The starting design was a nanobody modelled against the spindle assembly checkpoint component MAD1 from Vairimorpha.

Target sequence: MTSPLASITTDFENLKEYFIKYKKYITGILGYKIDLKDDKIILSSLYSFDSEDLLIFNINKENLELVNNSFASQFNNEIQIYLIKGGSVPAFLSAVTLNLFNQKTFT

Starting nanobody: DVQLQESGGGLVQAGGSLRLSCAASGSIRDMRFVGWWRQAPGKEREFVARIVGGILIVLADSVKGRFTISIDSAENTLALQMNRLKPEDTAVYYCFARRGGSYWGQGTQVTVSS

In silico complex, binder last:
């Protein structure tokens, strides 16, 4: 027989397990692990060479700003082509993925 | 049939502020395709700011920390808040849209006196 507290605890663990599974599939499909910490969205590419190679977006109310860290600075050309001129965040993220994939696979 | 109209330009002393607005009519109603550019006398047009995909703010290095950009959904306009203006910010400011074609507004003059 389940007490109300034990039932709530079981529902929480089931939801947590489902969310972990969901994140795993999205990471595999989109090629980025996505974390939300301290008003930042942190993307880690599956093809990055270093765990510190992160795309970081600061959240300011309803908008994002890309942090110009050392990793992001390697993609200034992609920023010009896909963000400034192309106006597409998905295209930018895809270009970063292709760049890293090509480095990792063909070198 | 896309028309872009800038407003809010004028003369302001250095250190002052102006707020520019870009309105779109015709087939473009999505401010996610609209951005701000400027052209100083004798120079080429240069990028100022846009909100990529309606979410990612991108600013030229020369205006970071001084300019902010936002979409006013109620008025369907793209606003450029310009603070701590410098004489070097003197230019004609254009809104620009790219969706199936390239569209420029007529521009609004911003003049910053020392």

With each chain numbered sequentially, binder Ile55 and Ile57 in CDR2 formed backbone hydrogen bonds with target strand residue Leu64. Between them, binder Leu56 lay against a largely hydrophobic patch, while binder Phe47, Arg50, Val52 and Val58 met the helix and loop spanning target residues 83–89. All structures and outcomes here are computational predictions, not experimental measurements. Below, changed residues belong to the binder and the residues they contact to the target.

## Design 1

Ile51→Leu changed a residue that grazed Asn63, and Ile55→Met one that packed and hydrogen-bonded with Leu64. Predicted affinity decreased. No reliable pose emerged, leaving the cause unclear.

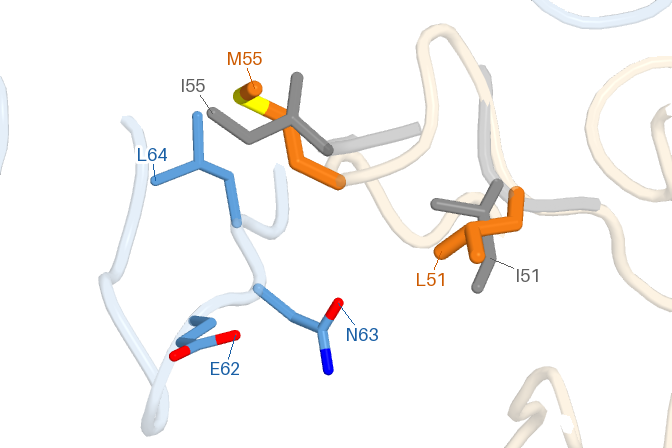
Ile55→Met and Ile51→Leu near target Glu62, Asn63 and Leu64, with old side chains gray, new ones orange and target residues blue. Dashes in these pictures mark polar contacts in a single prediction; a bond that most other predictions lack is treated as absent in the text.

## Design 2

Leu56→Val was paired with Ile57→Asn. Leu56 had touched Phe57, Leu64, Glu65, Leu66, Leu83 and Val89, and Ile57 had contacted Asn63 and Leu64. Predicted affinity was much lower, and the binder could not be placed confidently. Valine may underfill the hydrophobic patch, and asparagine favors strands less than isoleucine does.

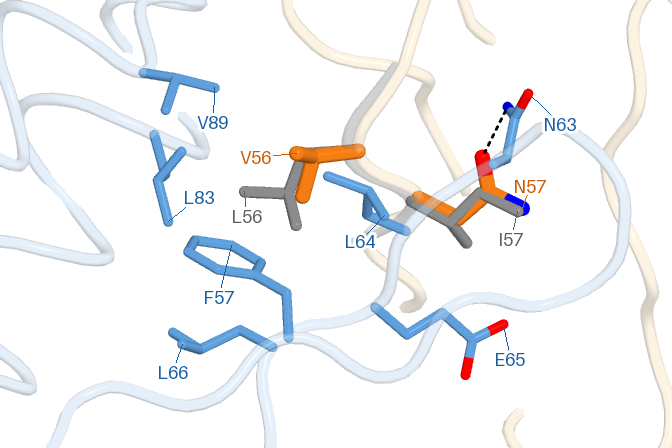
Leu56→Val and Ile57→Asn with target Phe57, Asn63–Leu66, Leu83 and Val89.

## Design 3

Val52→Ile enlarged a residue resting on Leu83, Gly87, Ser88 and Val89, while Ile55→Leu altered a partner of Leu64. The pair was predicted to be deleterious. Without a dependable pose, contacts offered no explanation.

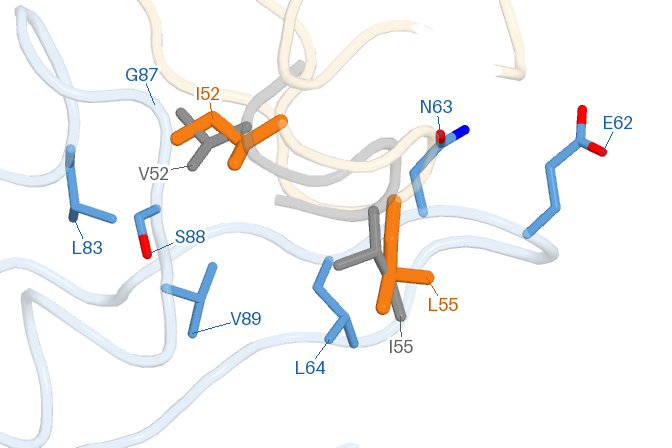
Val52→Ile and Ile55→Leu with target Leu64, Leu83 and Gly87–Val89.

## Design 4

Arg50→Glu reversed the charge of a residue that packed on Ile84 and hydrogen-bonded to its backbone. Val52→Ile again changed the contact with Leu83 and Gly87–Val89. Predicted affinity increased greatly, and this became the parent sequence.

Glu50 still touched Ile84, Ile52 met Leu83 and Gly87, and binder Phe33 gained contacts with Gly86 and Gly87. An acidic side chain may suit the vicinity of target Lys85, although no salt bridge appeared and neither change was tested alone.

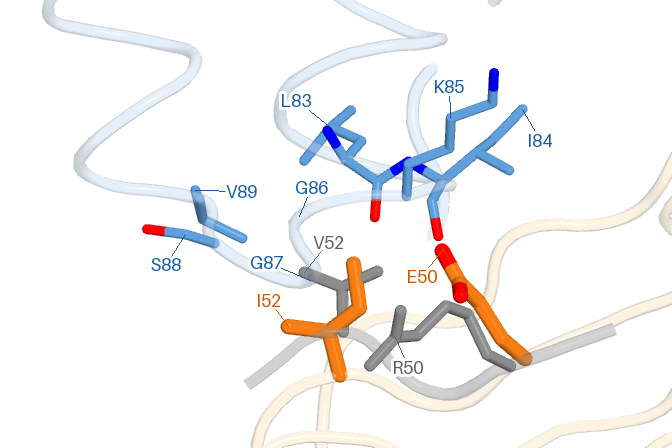
Val52→Ile and Arg50→Glu beside target Leu83–Val89.

## Design 5

Arg32→Ala removed a CDR1 side chain that hydrogen-bonded to the Gly86 backbone, and Ile57→Val shortened one lying on Asn63. Together they were predicted to diminish binding sharply. Val57 kept its predecessor's contacts, but Ala32 only brushed Gly87, and binder Ile55 lost a backbone hydrogen bond to Asn63. Both CDR1 and CDR2 may have loosened.

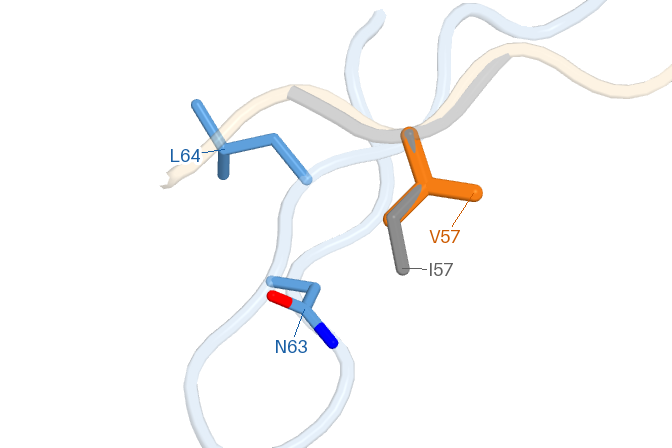
Ile57→Val beside target Asn63 and Leu64.

## Design 6

Glu50→Asp shortened the residue against Ile84, and Leu56→Tyr enlarged the one against Phe57, Leu64, Glu65 and Val89. The combination was predicted to be very harmful and gave no trustworthy pose. Tyrosine may crowd the patch, or aspartate may lack reach.

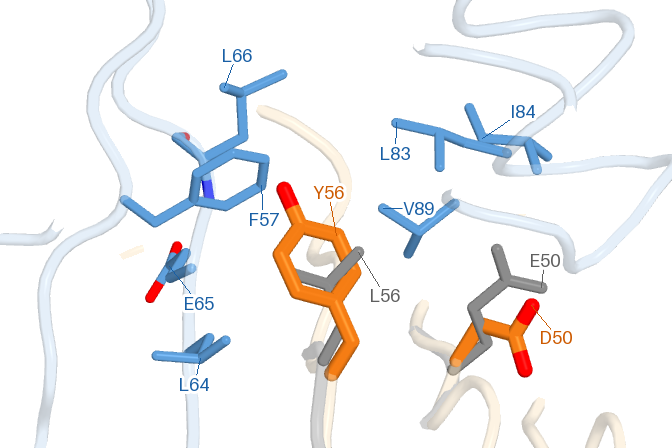
Leu56→Tyr and Glu50→Asp, overlaid on the parent pose, with target Phe57, Leu64, Ile84 and Val89.

## Design 7

Phe33→Leu removed a ring lying on Lys85, Gly86 and Gly87, while Ile52→Leu reshaped the contact with Leu83 and Gly87. Predicted affinity decreased steeply. Leu52 retained both partners, but Leu33 merely skimmed Ile84 and Gly87, and binder Leu56 lost Glu65. A flat ring probably covers the exposed glycine backbone better.

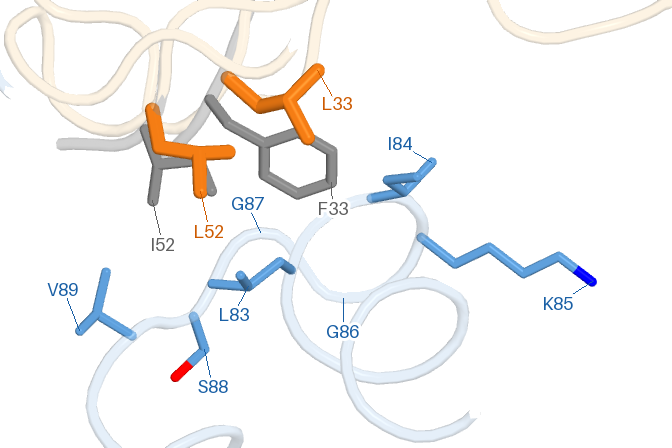
Ile52→Leu and Phe33→Leu beside target Leu83–Val89.

## Design 8

Arg32→Leu replaced the hydrogen-bond donor to Gly86, and Ile55→Leu changed a residue bonded through its backbone to Asn63 and Leu64. Predicted affinity was far lower, with no well-defined pose. A nonpolar side chain at 32 may sit poorly beside the target's backbone polar groups.

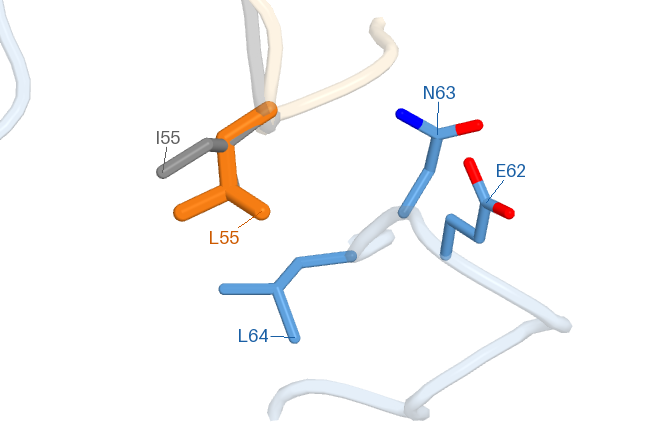
Ile55→Leu with target Glu62, Asn63 and Leu64.

## Design 9

Arg32→Asn shortened the partner of Gly86, and Phe33→Tyr added a hydroxyl to the ring on Lys85–Gly87. These changes were predicted to diminish binding. Tyr33 hydrogen-bonded to the Ile84 backbone, and binder Arg98 to those of Lys85 and Gly86. These gains apparently did not offset the lost bonds from binder position 32 to Gly86 and from binder Ile55 to Asn63.

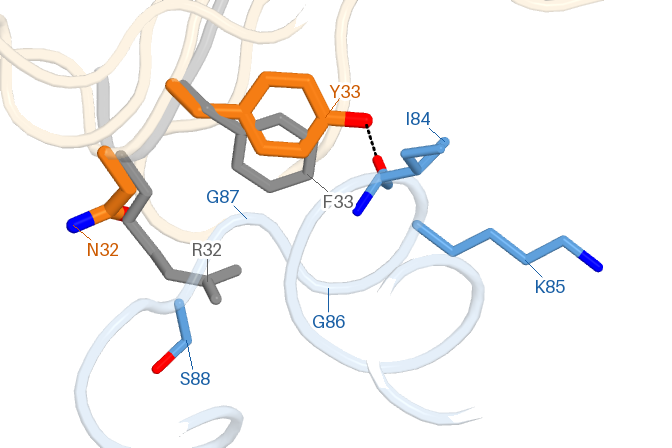
Phe33→Tyr and Arg32→Asn beside target Ile84–Ser88.

## Design 10

Ile55→Arg put a charge on the residue contacting Asn63 and Leu64, and Leu56→Ala truncated the one on Phe57, Leu64, Glu65 and Val89. The prediction was strongly deleterious. Arg55 kept only the backbone bond to Leu64, and Ala56 scarcely reached Leu64 and Val89, suggesting that strand pairing needs hydrophobic packing around it.

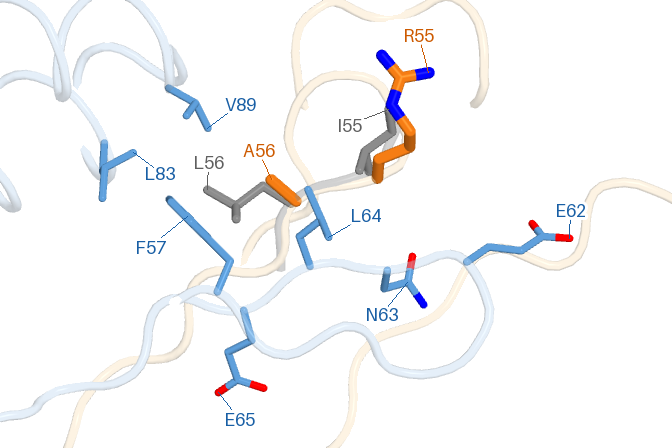
Leu56→Ala and Ile55→Arg with target Phe57, Glu62–Glu65, Leu83 and Val89.

## Design 11

Ile52→His introduced a ring where the binder met Leu83 and Gly87, and Leu56→Trp another where it met Phe57, Leu64, Glu65 and Val89. Predicted affinity decreased markedly. The pose was uncertain, perhaps because these sites accommodate rings poorly.

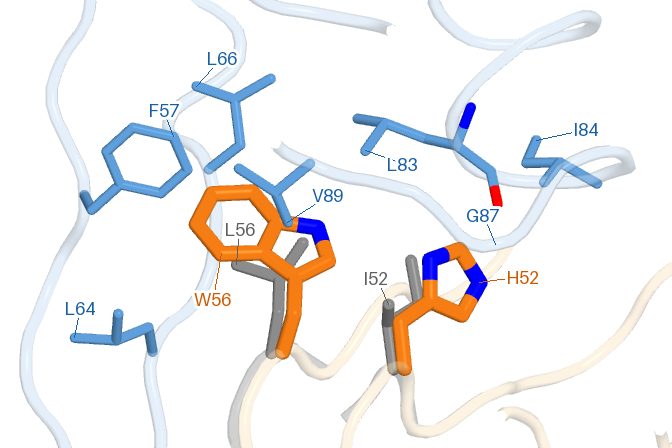
Leu56→Trp and Ile52→His, overlaid on the parent pose, with target Phe57, Leu64, Leu83, Gly87 and Val89.

## Design 12

Arg32→Thr and Phe33→Tyr revisited the residues on Gly86 and Lys85–Gly87, respectively. Predicted affinity was lower. Tyr33 and binder Arg98 formed the hydrogen bonds seen in design 9, and binder Ile57 gained Glu65. However, Thr32 hardly touched Gly87, and Tyr33 packed only on that residue, so added hydrogen bonds may have cost some loop coverage.

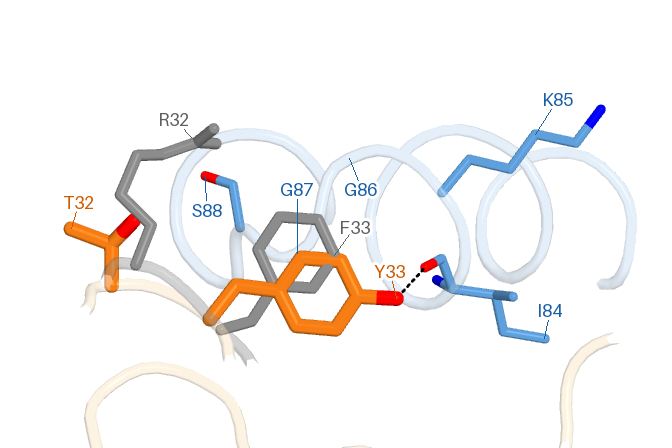
Phe33→Tyr and Arg32→Thr beside target Ile84–Ser88.

## Design 13

Gly54→His added a side chain where the binder grazed Asn63, and Ile57→Leu altered a residue contacting Asn63 and Leu64. The pair was predicted to be highly harmful, and no convincing pose resulted. Histidine may crowd the turn, or leucine may support the strand less well.

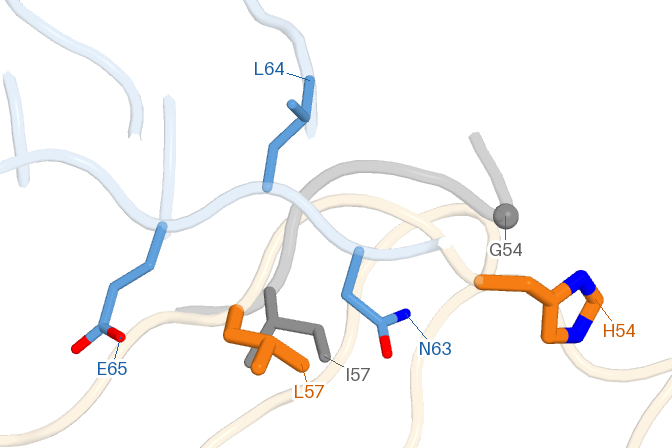
Ile57→Leu and Gly54→His with target Asn63, Leu64 and Glu65.

## Design 14

Leu56→Ser replaced the side chain on Phe57, Leu64, Glu65 and Val89, while Leu59→Ala trimmed one in marginal contact with Glu65. Predicted affinity decreased substantially, leaving the pose unresolved. Small, polar serine would probably leave the hydrophobic patch uncovered.

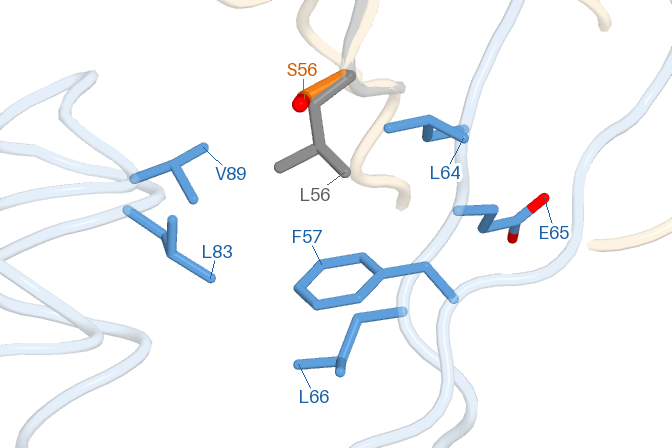
Leu56→Ser, overlaid on the parent pose, with target Phe57, Leu64–Leu66, Leu83 and Val89.

## Design 15

Arg32→Gln changed the donor to Gly86, and Ile55→Leu the partner of Asn63 and Leu64. This combination was predicted to boost binding and became the parent sequence.

Leu55 preserved the earlier contacts, and binder Gly54 gained a backbone hydrogen bond to Asn63. Gln32 only brushed Gly87, so the Gly86 bond was dispensable here. Design 8 differed solely in having leucine at 32, which suggests a preference for polarity there, though direct contacts did not explain it.

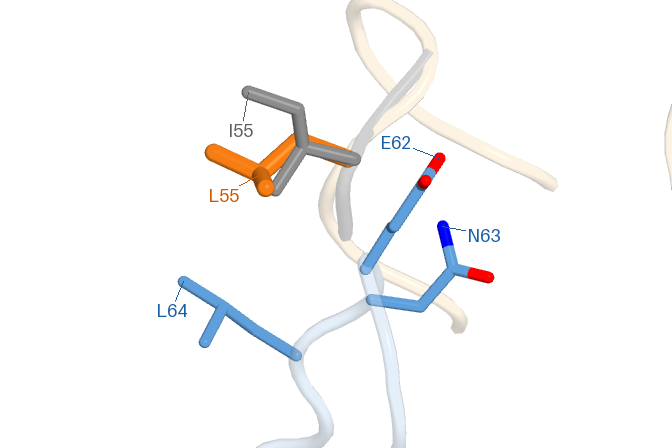
Ile55→Leu with target Glu62, Asn63 and Leu64.

## Design 16

Gly54→Asn changed the residue bonded to Asn63, and Arg98→Gln a CDR3 residue without persistent target contact. The pair was predicted to be neutral, and the parent sequence was kept. Asn54 only grazed Asn63 and Gln98 made no stable contact, suggesting that the Gly54 bond was not essential.

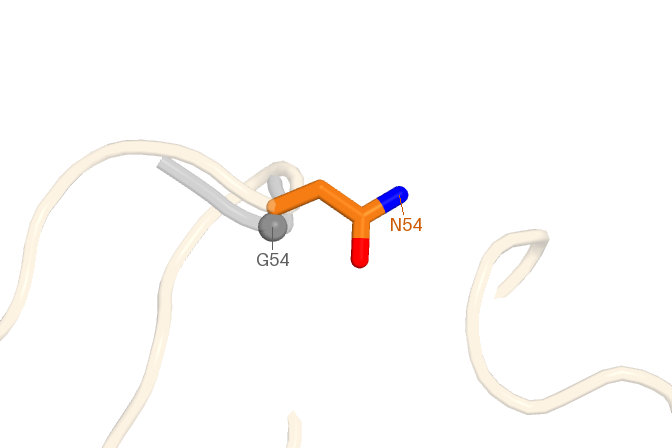
Gly54→Asn, with no target residue close enough to be drawn.

## Design 17

Ile52→Trp enlarged the residue on Leu83 and Gly87, and Leu55→Arg added charge beside Asn63 and Leu64. Predicted affinity was far lower, and no credible pose was found. Excess bulk at 52 or weaker hydrophobic packing at 55 could be responsible.

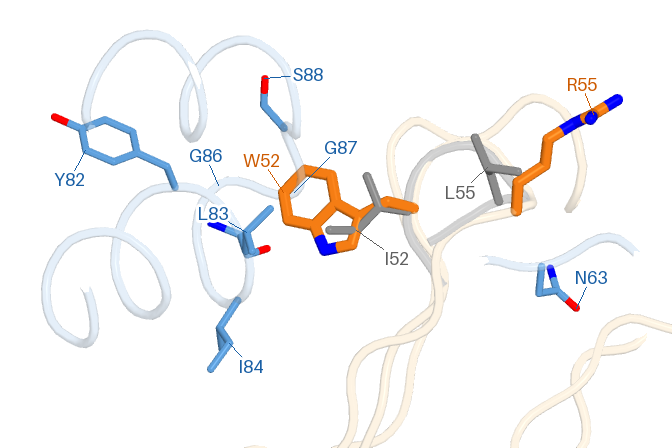
Ile52→Trp and Leu55→Arg, overlaid on the parent pose, with target Asn63, Leu83, Ile84 and Gly87.

## Final design

Design 15 was the best overall, carrying Arg32→Gln, Arg50→Glu, Val52→Ile and Ile55→Leu. Its predicted affinity was much higher than that of the starting design, and its interface was modelled with moderate confidence.

Final nanobody: DVQLQESGGGLVQAGGSLRLSCAASGSIRDMQFVGWWRQAPGKEREFVAEIIGGLLIVLADSVKGRFTISIDSAENTLALQMNRLKPEDTAVYYCFARRGGSYWGQGTQVTVSS

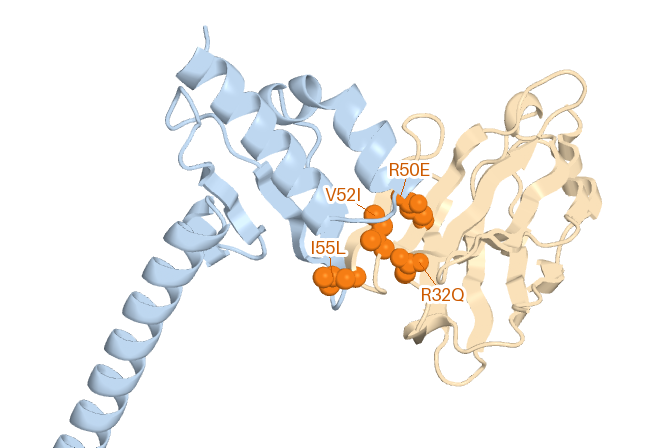
The final complex, with the target pale blue, the binder pale orange and side chains differing from the start as orange spheres.

Because changes came in pairs, preferences at single positions remain inferences. The predictions favor a CDR2 strand paired with target Asn63 and Leu64, with leucine or isoleucine at binder position 55 and isoleucine at 57. Binder Leu56 covered target Phe57, Leu64, Leu83 and Val89, and every design replacing it, whether with a smaller, polar or aromatic residue, had much lower predicted affinity.

Along the target's helix and loop, the predictions favor binder Ile52 against Leu83 and Gly87, binder Phe33 over Gly86 and Gly87, and binder Trp37, Phe47 and Glu50 around Ile84, whose backbone also hydrogen-bonded with Glu50 in the final model. Binder position 32 appears to suit a long polar side chain such as glutamine or arginine. The predictions argue against rings at binder position 52, arginine at 55, small or nonpolar residues at 32, and trading close packing for extra hydrogen bonds.